Engineer: What is the target?

Analyst: Thioredoxin, a small redox protein, from an Omnitrophica bacterium. The site is an exposed tryptophan beside its cysteine pair, plus neighbouring, largely hydrophobic loops.

Engineer: The target sequence is: MEKKLTGENFETEVIDSQTPVLVDFWAPWCGPCKMISPYIEELAKEYEGRLKVCKLSVDDAPEIATKYTIMSIPALMIFKEGKVMEKRAGAIGKSELEKFIRPYVA

The starting nanobody, numbered sequentially along the chain, is: EVQLVESGGGLVQPGGSLRLSCAASGGDVGKRAMGWFRQAPGKEREFVAAIDFSTGLIAYADSVKGRFTISADNSKNTAYLQMNSLKPEDTAVYYCAKIDSSTSDDWGQGTLVTVSS

The predicted pose of the binder on its target:
């Protein structure tokens, strides 16, 4: 199940997480962001317990998008042990999303 | 009430470039995303690109990514769409709009872009 991120919970949910975290950067005005959302939901269910899946609306927490140099959306980032392991911009299909995730989960 | 005026359309050969402008008046466009949409004859209006004036964050449709660049000049309440490597498939009426979602109820008049030899 996806966790909604805010500026207030980002550190606890992402940086302090004991499992790898996938963060989906999106916005309501972003047409392509809505296209990949079902794939992310499917993977959140498939990887439950092995990967924490989070969403961050850049409208709600623009300071975090700035901190991680997010310049366009949709964007995906993988965190492990509080560190950025991978970052990707642009919409992708489920197969490529799974390939993006696999190196970082057990 | 925000008024939106598009300009910069025209006839161009394949591979050419155009720059569209969307001037807003009567509102604070810098607090919202402004987007470009297009509608070809017989097709539904589709999302092209959007920019959030507050953050500078950008979204592009896959069909235009790498060829089109959206930008904004907040001091002029104006958004721009630089269209490069134009293809006949880009032929459409281009509309700008302020958006809070991927849709809008505030549209400009539209500017026609025709890409044809």
């Amino acid at each position: 199940m996806e966790k909604k991120l805010t500026g207030e919970n980002f550190e606890t949910e992402v940086i302090d997480s004991q499992t790898p975290v996938l963060v989906d950067f999106w916005a309501p005005w972003c047409g392509p962001c809505k296209m990949i959302s079902p794939y992310i939901e499917e993977l959140a269910k498939e990887y439950e317990g092995r990967l924490k899946v989070c969403k961050l609306s850049v409208d709600d927490a623009p300071e975090i998008a700035t901190k991680y140099t997010i310049m366009s959306i949709p964007a995906l980032m993988i965190f492990k042990e509080g560190k950025v392991m991978e970052k990707r911009a642009g919409a992708i299909g489920k197969s490529e999303l799974e390939k993006f995730i696999r190196p970082y989960v057990a | 009430e925000v008024q939106l005026v598009e300009s910069g359309g025209g006839l161009v050969q394949p591979g050419g470039s155009l720059r569209l402008s969307c001037a807003a008046s009567g509102g604070d466009v810098g607090k919202r995303a402004m987007g470009w949409f297009r509608q070809a004859p017989g097709k539904e209006r589709e999302f092209v690109a959007a920019i959030d004036f507050s953050t500078g964050l950008i979204a592009y449709a896959d069909s235009v990514k790498g060829r089109f660049t959206i930008s904004a000049d907040n001091s002029k309440n104006t958004a721009y769409l630089q269209m490069n490597s134009l293809k006949p498939e880009d032929t459409a009426v281009y509309y700008c709009a302020k958006i809070d979602s991927s849709t809008s109820d505030d549209w400009g008049q539209g500017t026609l872009v025709t890409v044809s030899s």

How do they meet?

Analyst: All structures and outcomes here are computed, plausible but unverified by measurement. The binder's Ala33, Ala50, Asp52, Leu57, Ala59 and Ile99 surround target Trp29. Binder Ile58 makes backbone hydrogen bonds with target Met71 and Ile73, as binder Ser102 does with target Pro28. This is our first incumbent, the best design so far.

Engineer: What is your estimate for the binder substitutions isoleucine 58 to histidine and serine 101 to valine?

Analyst: Binding weakens, by this estimate. Ile58 bonds through its backbone and Ser101 only grazes target Pro28 and Trp29. The new design has no reliable pose, so the cause is unclear.

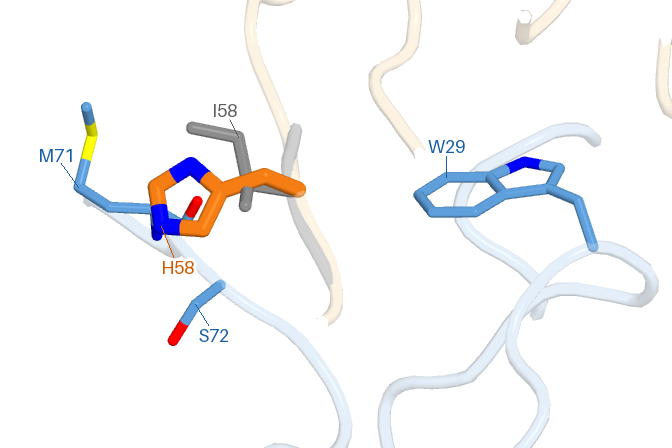
Isoleucine 58 to histidine near target Trp29, Met71 and Ser72, with old side chains gray, new ones orange and target residues blue. These views use one predicted model apiece and draw its polar contacts as dashes; the description keeps to bonds found in a majority of the models.

Engineer: Is binding gained or reduced with serines 101 and 102 both to asparagine?

Analyst: Neither is predicted, so the incumbent stays. Position 102 loses its backbone bond to target Pro28, while Asn101 gains a hydrogen bond to target Lys34 and binder Lys65 gains one to target Ala89. These may offset each other.

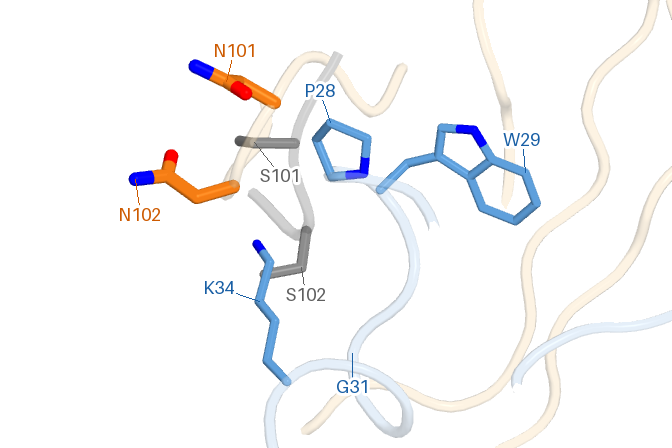
Serines 101 and 102 to asparagine, with target Pro28, Trp29 and Lys34.

Engineer: Which way does affinity shift with alanine 33 to proline and serine 102 to threonine?

Analyst: Likely downward, with no dependable pose. Proline could distort the backbone where Ala33 meets target Trp29, or threonine could disturb the bond to target Pro28.

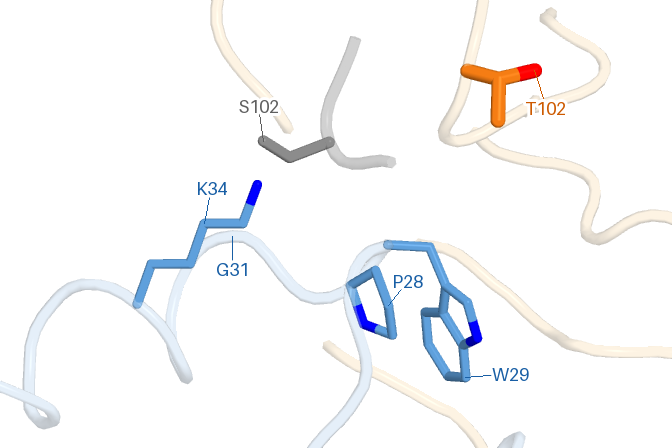
Serine 102 to threonine, overlaid beside target Pro28, Trp29 and Lys34.

Engineer: Do isoleucine 58 to leucine and serine 101 to phenylalanine strengthen, weaken or preserve binding?

Analyst: They weaken it greatly, by this estimate, and the pose is uncertain. Leucine could in principle keep the backbone bonds, but phenylalanine may be too bulky for Ser101's place beside target Pro28.

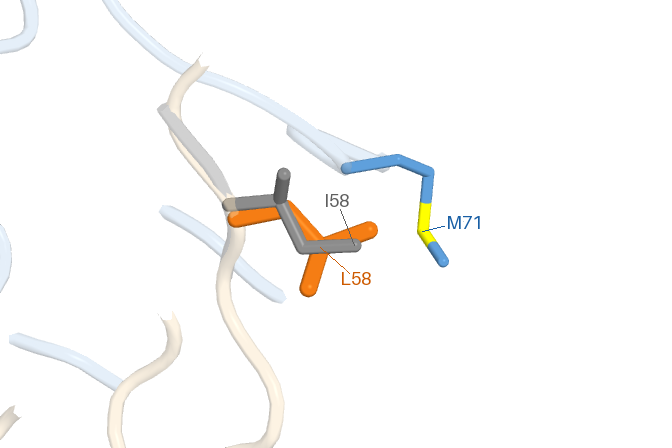
Isoleucine 58 to leucine beside target Met71.

Engineer: Is binding gained or lost with leucine 57 to isoleucine and serine 102 to leucine?

Analyst: A large gain is predicted, making this the incumbent. Ile57 keeps target Val58 and shifts from Trp29 and Ile70 toward Ser72 and Ile73. Where Ser102 offered a backbone bond, Leu102 lies against target Trp29, Cys30, Gly31 and Lys34. Better hydrophobic burial probably helps, though either substitution could be responsible.

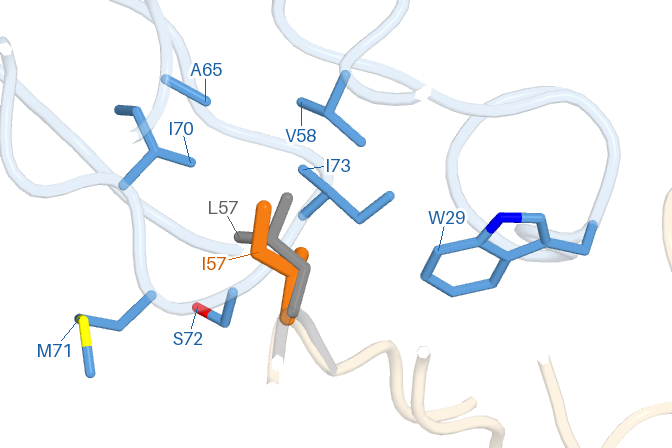
Leucine 57 to isoleucine among target Trp29, Val58 and Ile70 through Ile73.

Engineer: Predict the direction for aspartate 52 to serine and threonine 103 to aspartate.

Analyst: Upward; affinity likely rises, and both carry forward. Ser52 still touches target Trp29 but removes a negative charge near target Asp59, plausibly relieving repulsion. Position 103 has no stable contact either way. Binder Phe47 also gains target Cys30, and binder Ser101 settles against target Pro28.

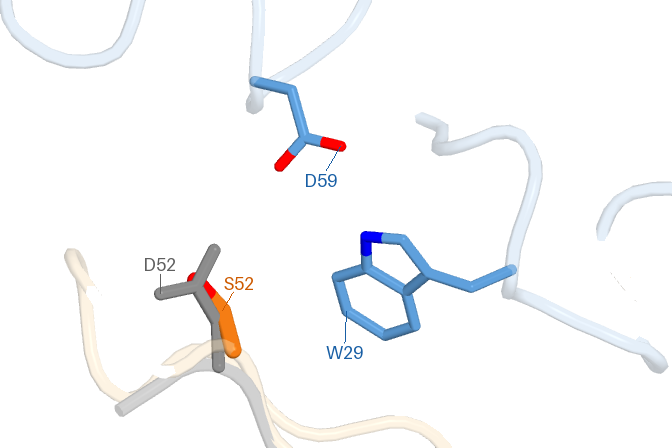
Aspartate 52 to serine beside target Trp29 and Asp59.

Engineer: How do you estimate isoleucine 57 to tyrosine with aspartate 100 to tryptophan?

Analyst: Much weaker, by this estimate, with no credible pose. Ile57 nestles between target Val58 and Ile73, while Asp100 only brushes target Pro28 and Trp29. Either aromatic ring might crowd the site.

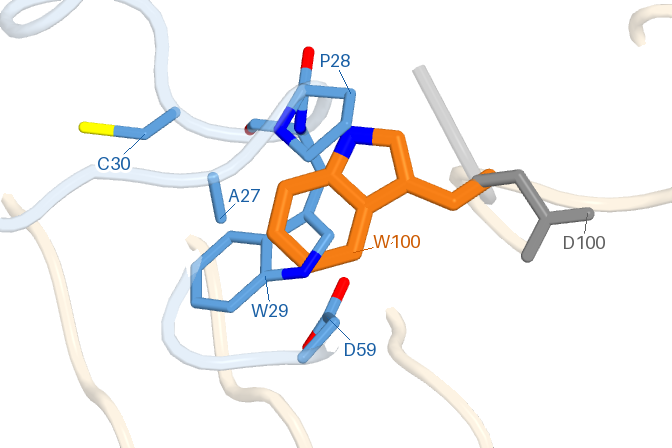
Aspartate 100 to tryptophan, overlaid near target Pro28, Trp29 and Asp59.

Engineer: Any gain or reduction with alanine 33 to valine and serine 52 to asparagine?

Analyst: The prediction is about unchanged, so neither is kept. Val33 still meets target Trp29, while Asn52 only skims it. Binder Arg32 and Phe47 lose contact with target Asp59 and Cys30 respectively, apparently at little cost.

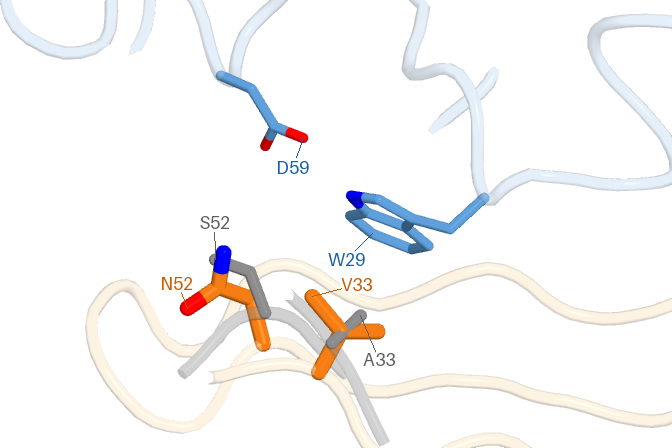
Alanine 33 to valine and serine 52 to asparagine, with target Trp29 and Asp59.

Engineer: Where does affinity go with serine 52 to threonine and isoleucine 57 to leucine?

Analyst: Likely far down, without a settled pose. Leu57 is accommodated in the starting design, so threonine's branch may fit poorly against target Trp29, though losing Ile57's packing could also matter.

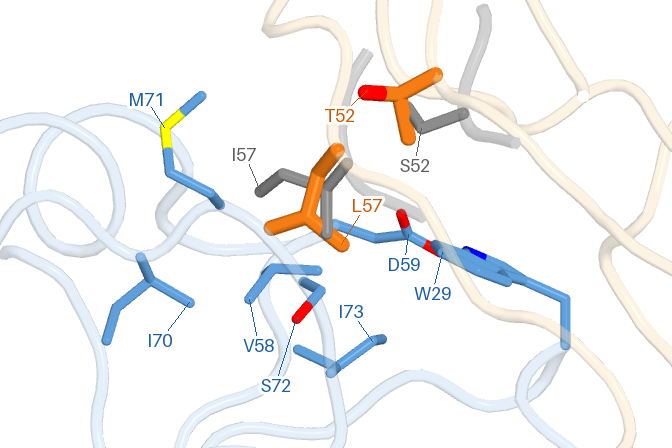
Serine 52 to threonine and isoleucine 57 to leucine, with target Trp29, Val58 and Ile73.

Engineer: And your estimate for serine 52 to tyrosine with serine 101 to valine?

Analyst: Predicted binding weakens sharply, and no pose is trustworthy. The serines rest against target Trp29 and Pro28 respectively, where these larger side chains may not fit.

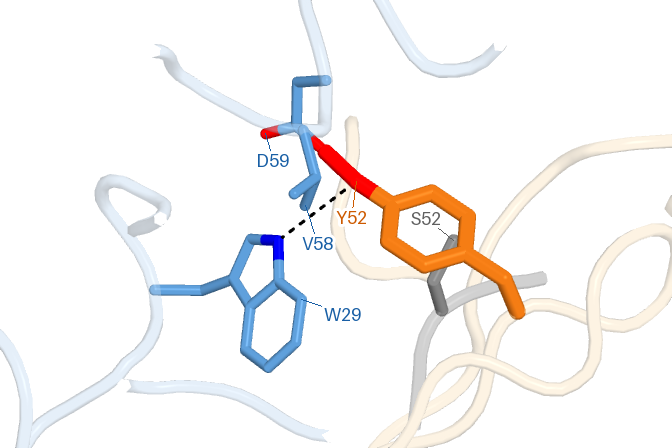
Serine 52 to tyrosine near target Trp29, Val58 and Asp59.

Engineer: Is binding gained or reduced with isoleucine 58 to threonine and aspartate 105 to isoleucine?

Analyst: Gained, in the model, and this becomes the incumbent. Thr58 keeps the backbone bonds to target Met71 and Ile73, and like isoleucine it is beta-branched, which suits an extended strand. Position 105 has no lasting contact before or after, and binder Arg32 leaves target Asp59. The contacts don't explain the gain.

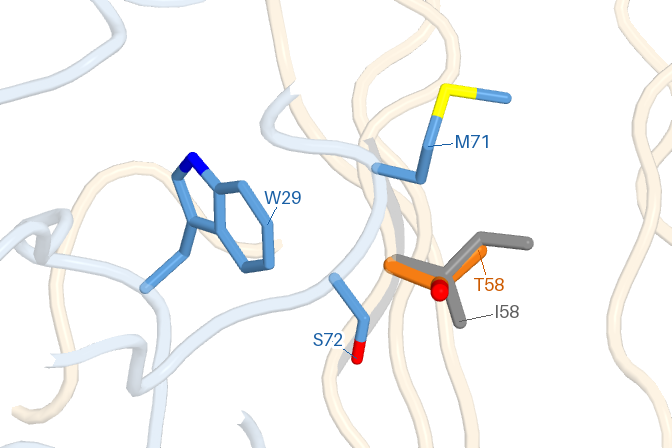
Isoleucine 58 to threonine near target Trp29, Met71 and Ser72.

Engineer: Predict the shift for threonine 55 to glutamine and leucine 102 to serine.

Analyst: Affinity likely drops. Gln55 improves on threonine's glancing contact, bonding to target Val58's backbone and touching Pro62. Ser102 bonds to target Lys34 but gives up the Pro28 backbone bond and the packing on Trp29, Cys30 and Gly31. The new polar contacts seemingly cannot replace leucine's coverage.

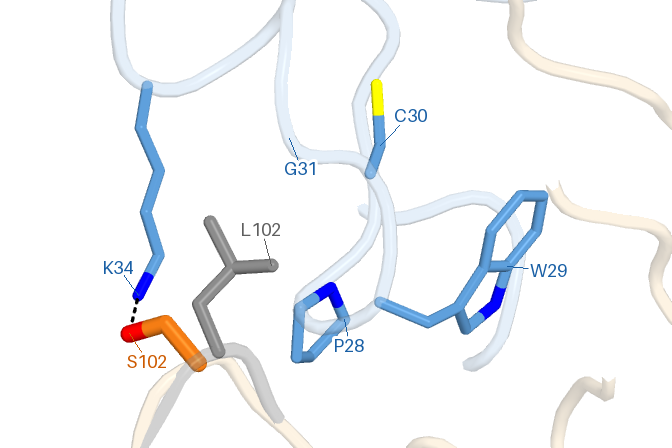
Leucine 102 to serine beside target Pro28 through Gly31 and Lys34.

Engineer: What do you estimate for glycine 56 to alanine and aspartate 103 to serine?

Analyst: Binding is preserved, by this estimate, and the incumbent stays. Position 56 grazes target Met71 either way, and position 103 loses only a faint touch on target Lys34. Both look peripheral.

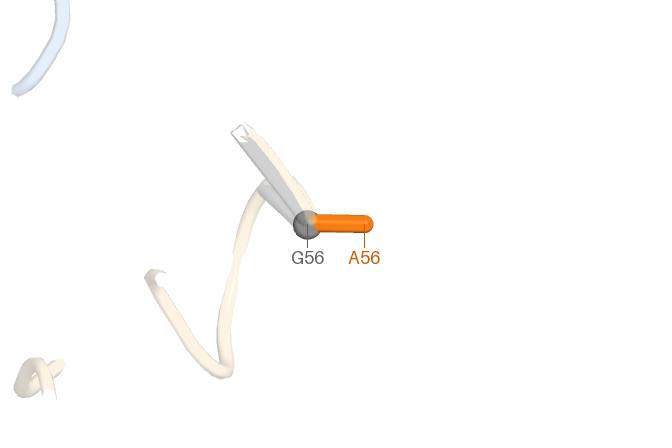
Glycine 56 to alanine, with no target residue close enough to draw.

Engineer: Gain or reduction with alanine 59 to isoleucine and isoleucine 99 to glycine?

Analyst: A large predicted reduction, with no reliable pose. Ala59 sits against target Cys30 and Ile73, where isoleucine may be too big, and glycine removes the side chain that Ile99 lays on target Trp29.

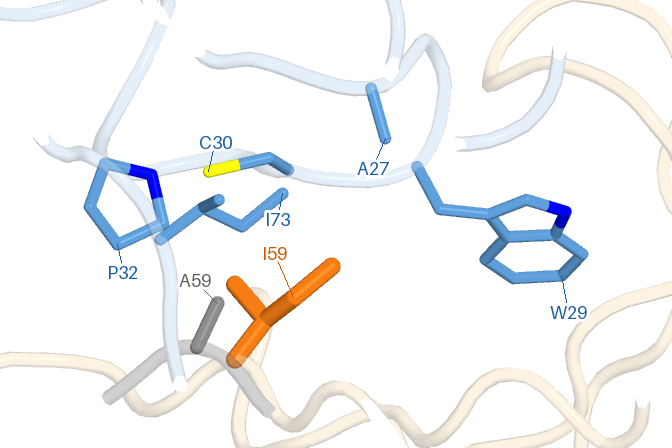
Alanine 59 to isoleucine among target Trp29, Cys30, Pro32 and Ile73.

Engineer: Which direction for isoleucine 57 to arginine and isoleucine 99 to valine?

Analyst: Likely steeply downward. The binder docks differently, with Arg57 forming a salt bridge to target Glu8 and Val99 meeting target Thr66 instead of Trp29. A long, charged side chain probably suits Ile57's hydrophobic niche poorly.

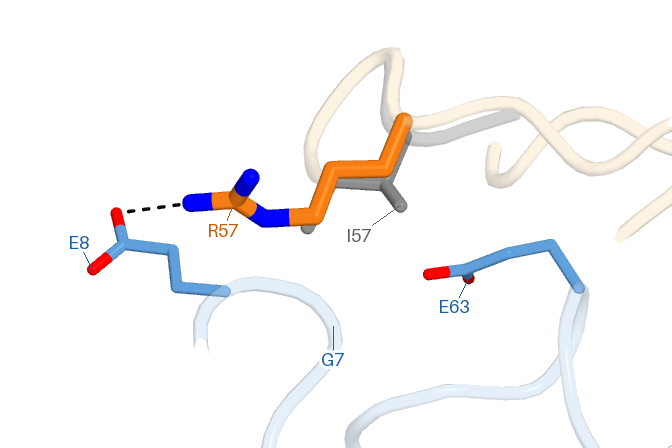
Isoleucine 57 to arginine, overlaid near target Gly7, Glu8 and Glu63.

Engineer: Do isoleucine 99 to valine and serine 101 to phenylalanine strengthen or weaken binding?

Analyst: They weaken it greatly, by this estimate. Val99 still reaches target Trp29, but Phe101 loses target Pro28, and binder Leu102 lets go of target Pro28, Trp29 and Cys30. That suggests the CDR3 loop is displaced.

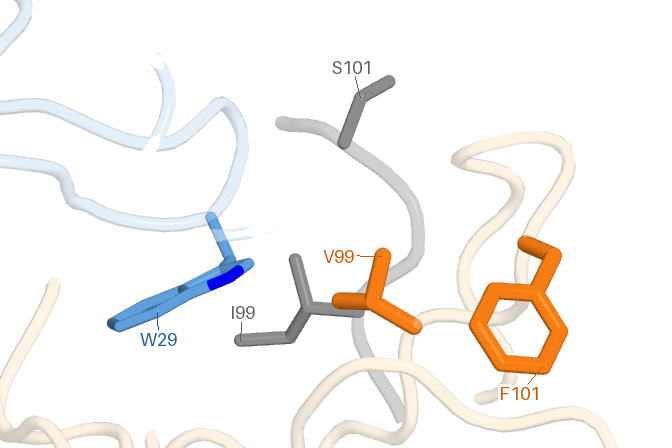
Isoleucine 99 to valine and serine 101 to phenylalanine, overlaid with target Trp29.

Engineer: Is binding gained or lost with alanine 59 to phenylalanine and aspartate 100 to glutamate?

Analyst: Much is lost in the prediction, and the pose is undetermined. Asp100 hardly touches target Pro28, so the likelier cause is a ring forced into alanine's space by target Cys30 and Ile73.

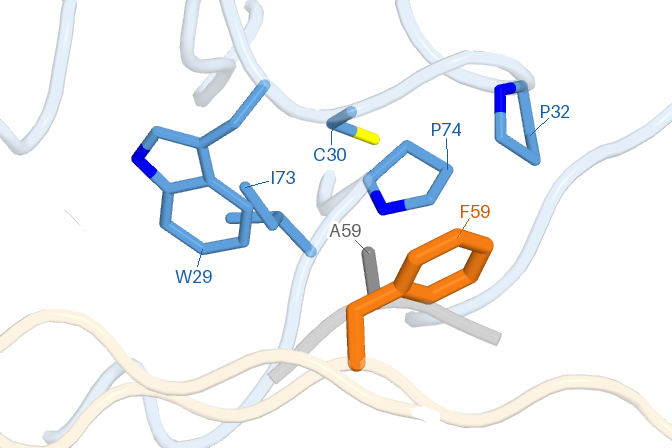
Alanine 59 to phenylalanine among target Trp29, Cys30, Pro32 and Ile73.

Engineer: Predict the direction for isoleucine 57 to threonine and aspartate 103 to serine.

Analyst: Affinity likely falls a long way. The pose changes, putting Thr57 by target Gly7 and Glu63, with Ser103 brushing target Met71. Ser103 is tolerated alongside Ala56, which points to the loss of Ile57's hydrophobic packing.

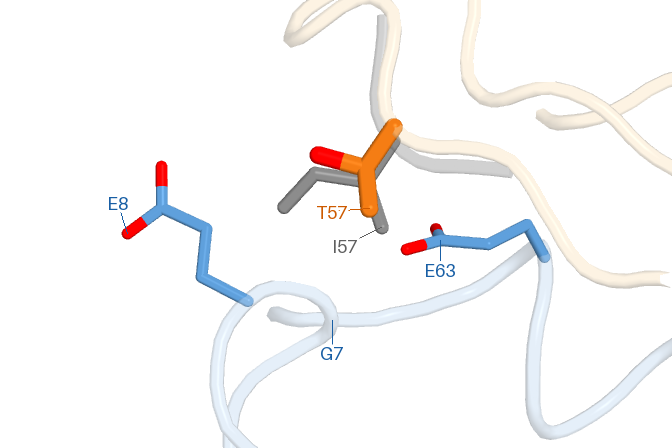
Isoleucine 57 to threonine, overlaid near target Gly7, Glu8 and Glu63.

Engineer: Your estimate for threonine 58 to isoleucine and serine 101 to glutamine?

Analyst: Much weaker predicted binding. Ile58 keeps the backbone bonds to target Met71 and Ile73, but Gln101 loses serine's contact with target Pro28. That loss may matter, although this also undoes part of an earlier gain.

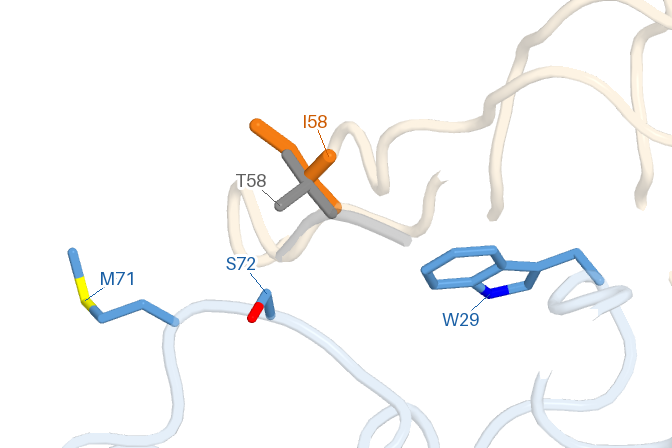
Threonine 58 to isoleucine near target Trp29, Met71 and Ser72.

Engineer: Which design is best overall?

Analyst: The one carrying Ser52, Ile57, Thr58, Leu102, Asp103 and Ile105. It has a confident modelled interface and is predicted to bind far better than the start.

Its sequence is: EVQLVESGGGLVQPGGSLRLSCAASGGDVGKRAMGWFRQAPGKEREFVAAISFSTGITAYADSVKGRFTISADNSKNTAYLQMNSLKPEDTAVYYCAKIDSLDSIDWGQGTLVTVSS

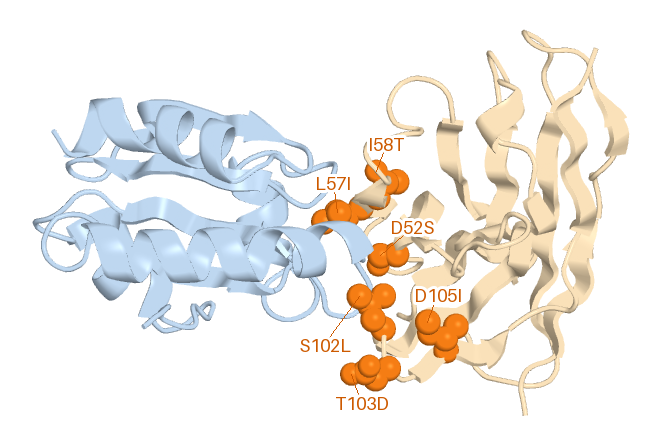
The final complex, target pale blue and binder pale orange, with side chains that differ from the start as orange spheres.

Engineer: What does this target want from a binder?

Analyst: The predictions favor enclosing target Trp29 with compact side chains at binder positions 33, 50 and 52, together with Ile99, and leaving 52 uncharged near target Asp59. They favor isoleucine at 57 against target Val58 and Met71 through Ile73, threonine at 58 with its backbone bonds intact, and alanine at 59. Binder Phe47 and Leu102 cover the target's Cys30 region, while a small Ser101 rests on target Pro28.

They disfavor polar or aromatic residues at 57, bulk at 59, aromatic rings at 52 or 101, and trimming Ile99 or Leu102. Because the substitutions come in pairs, each single-position preference remains an inference.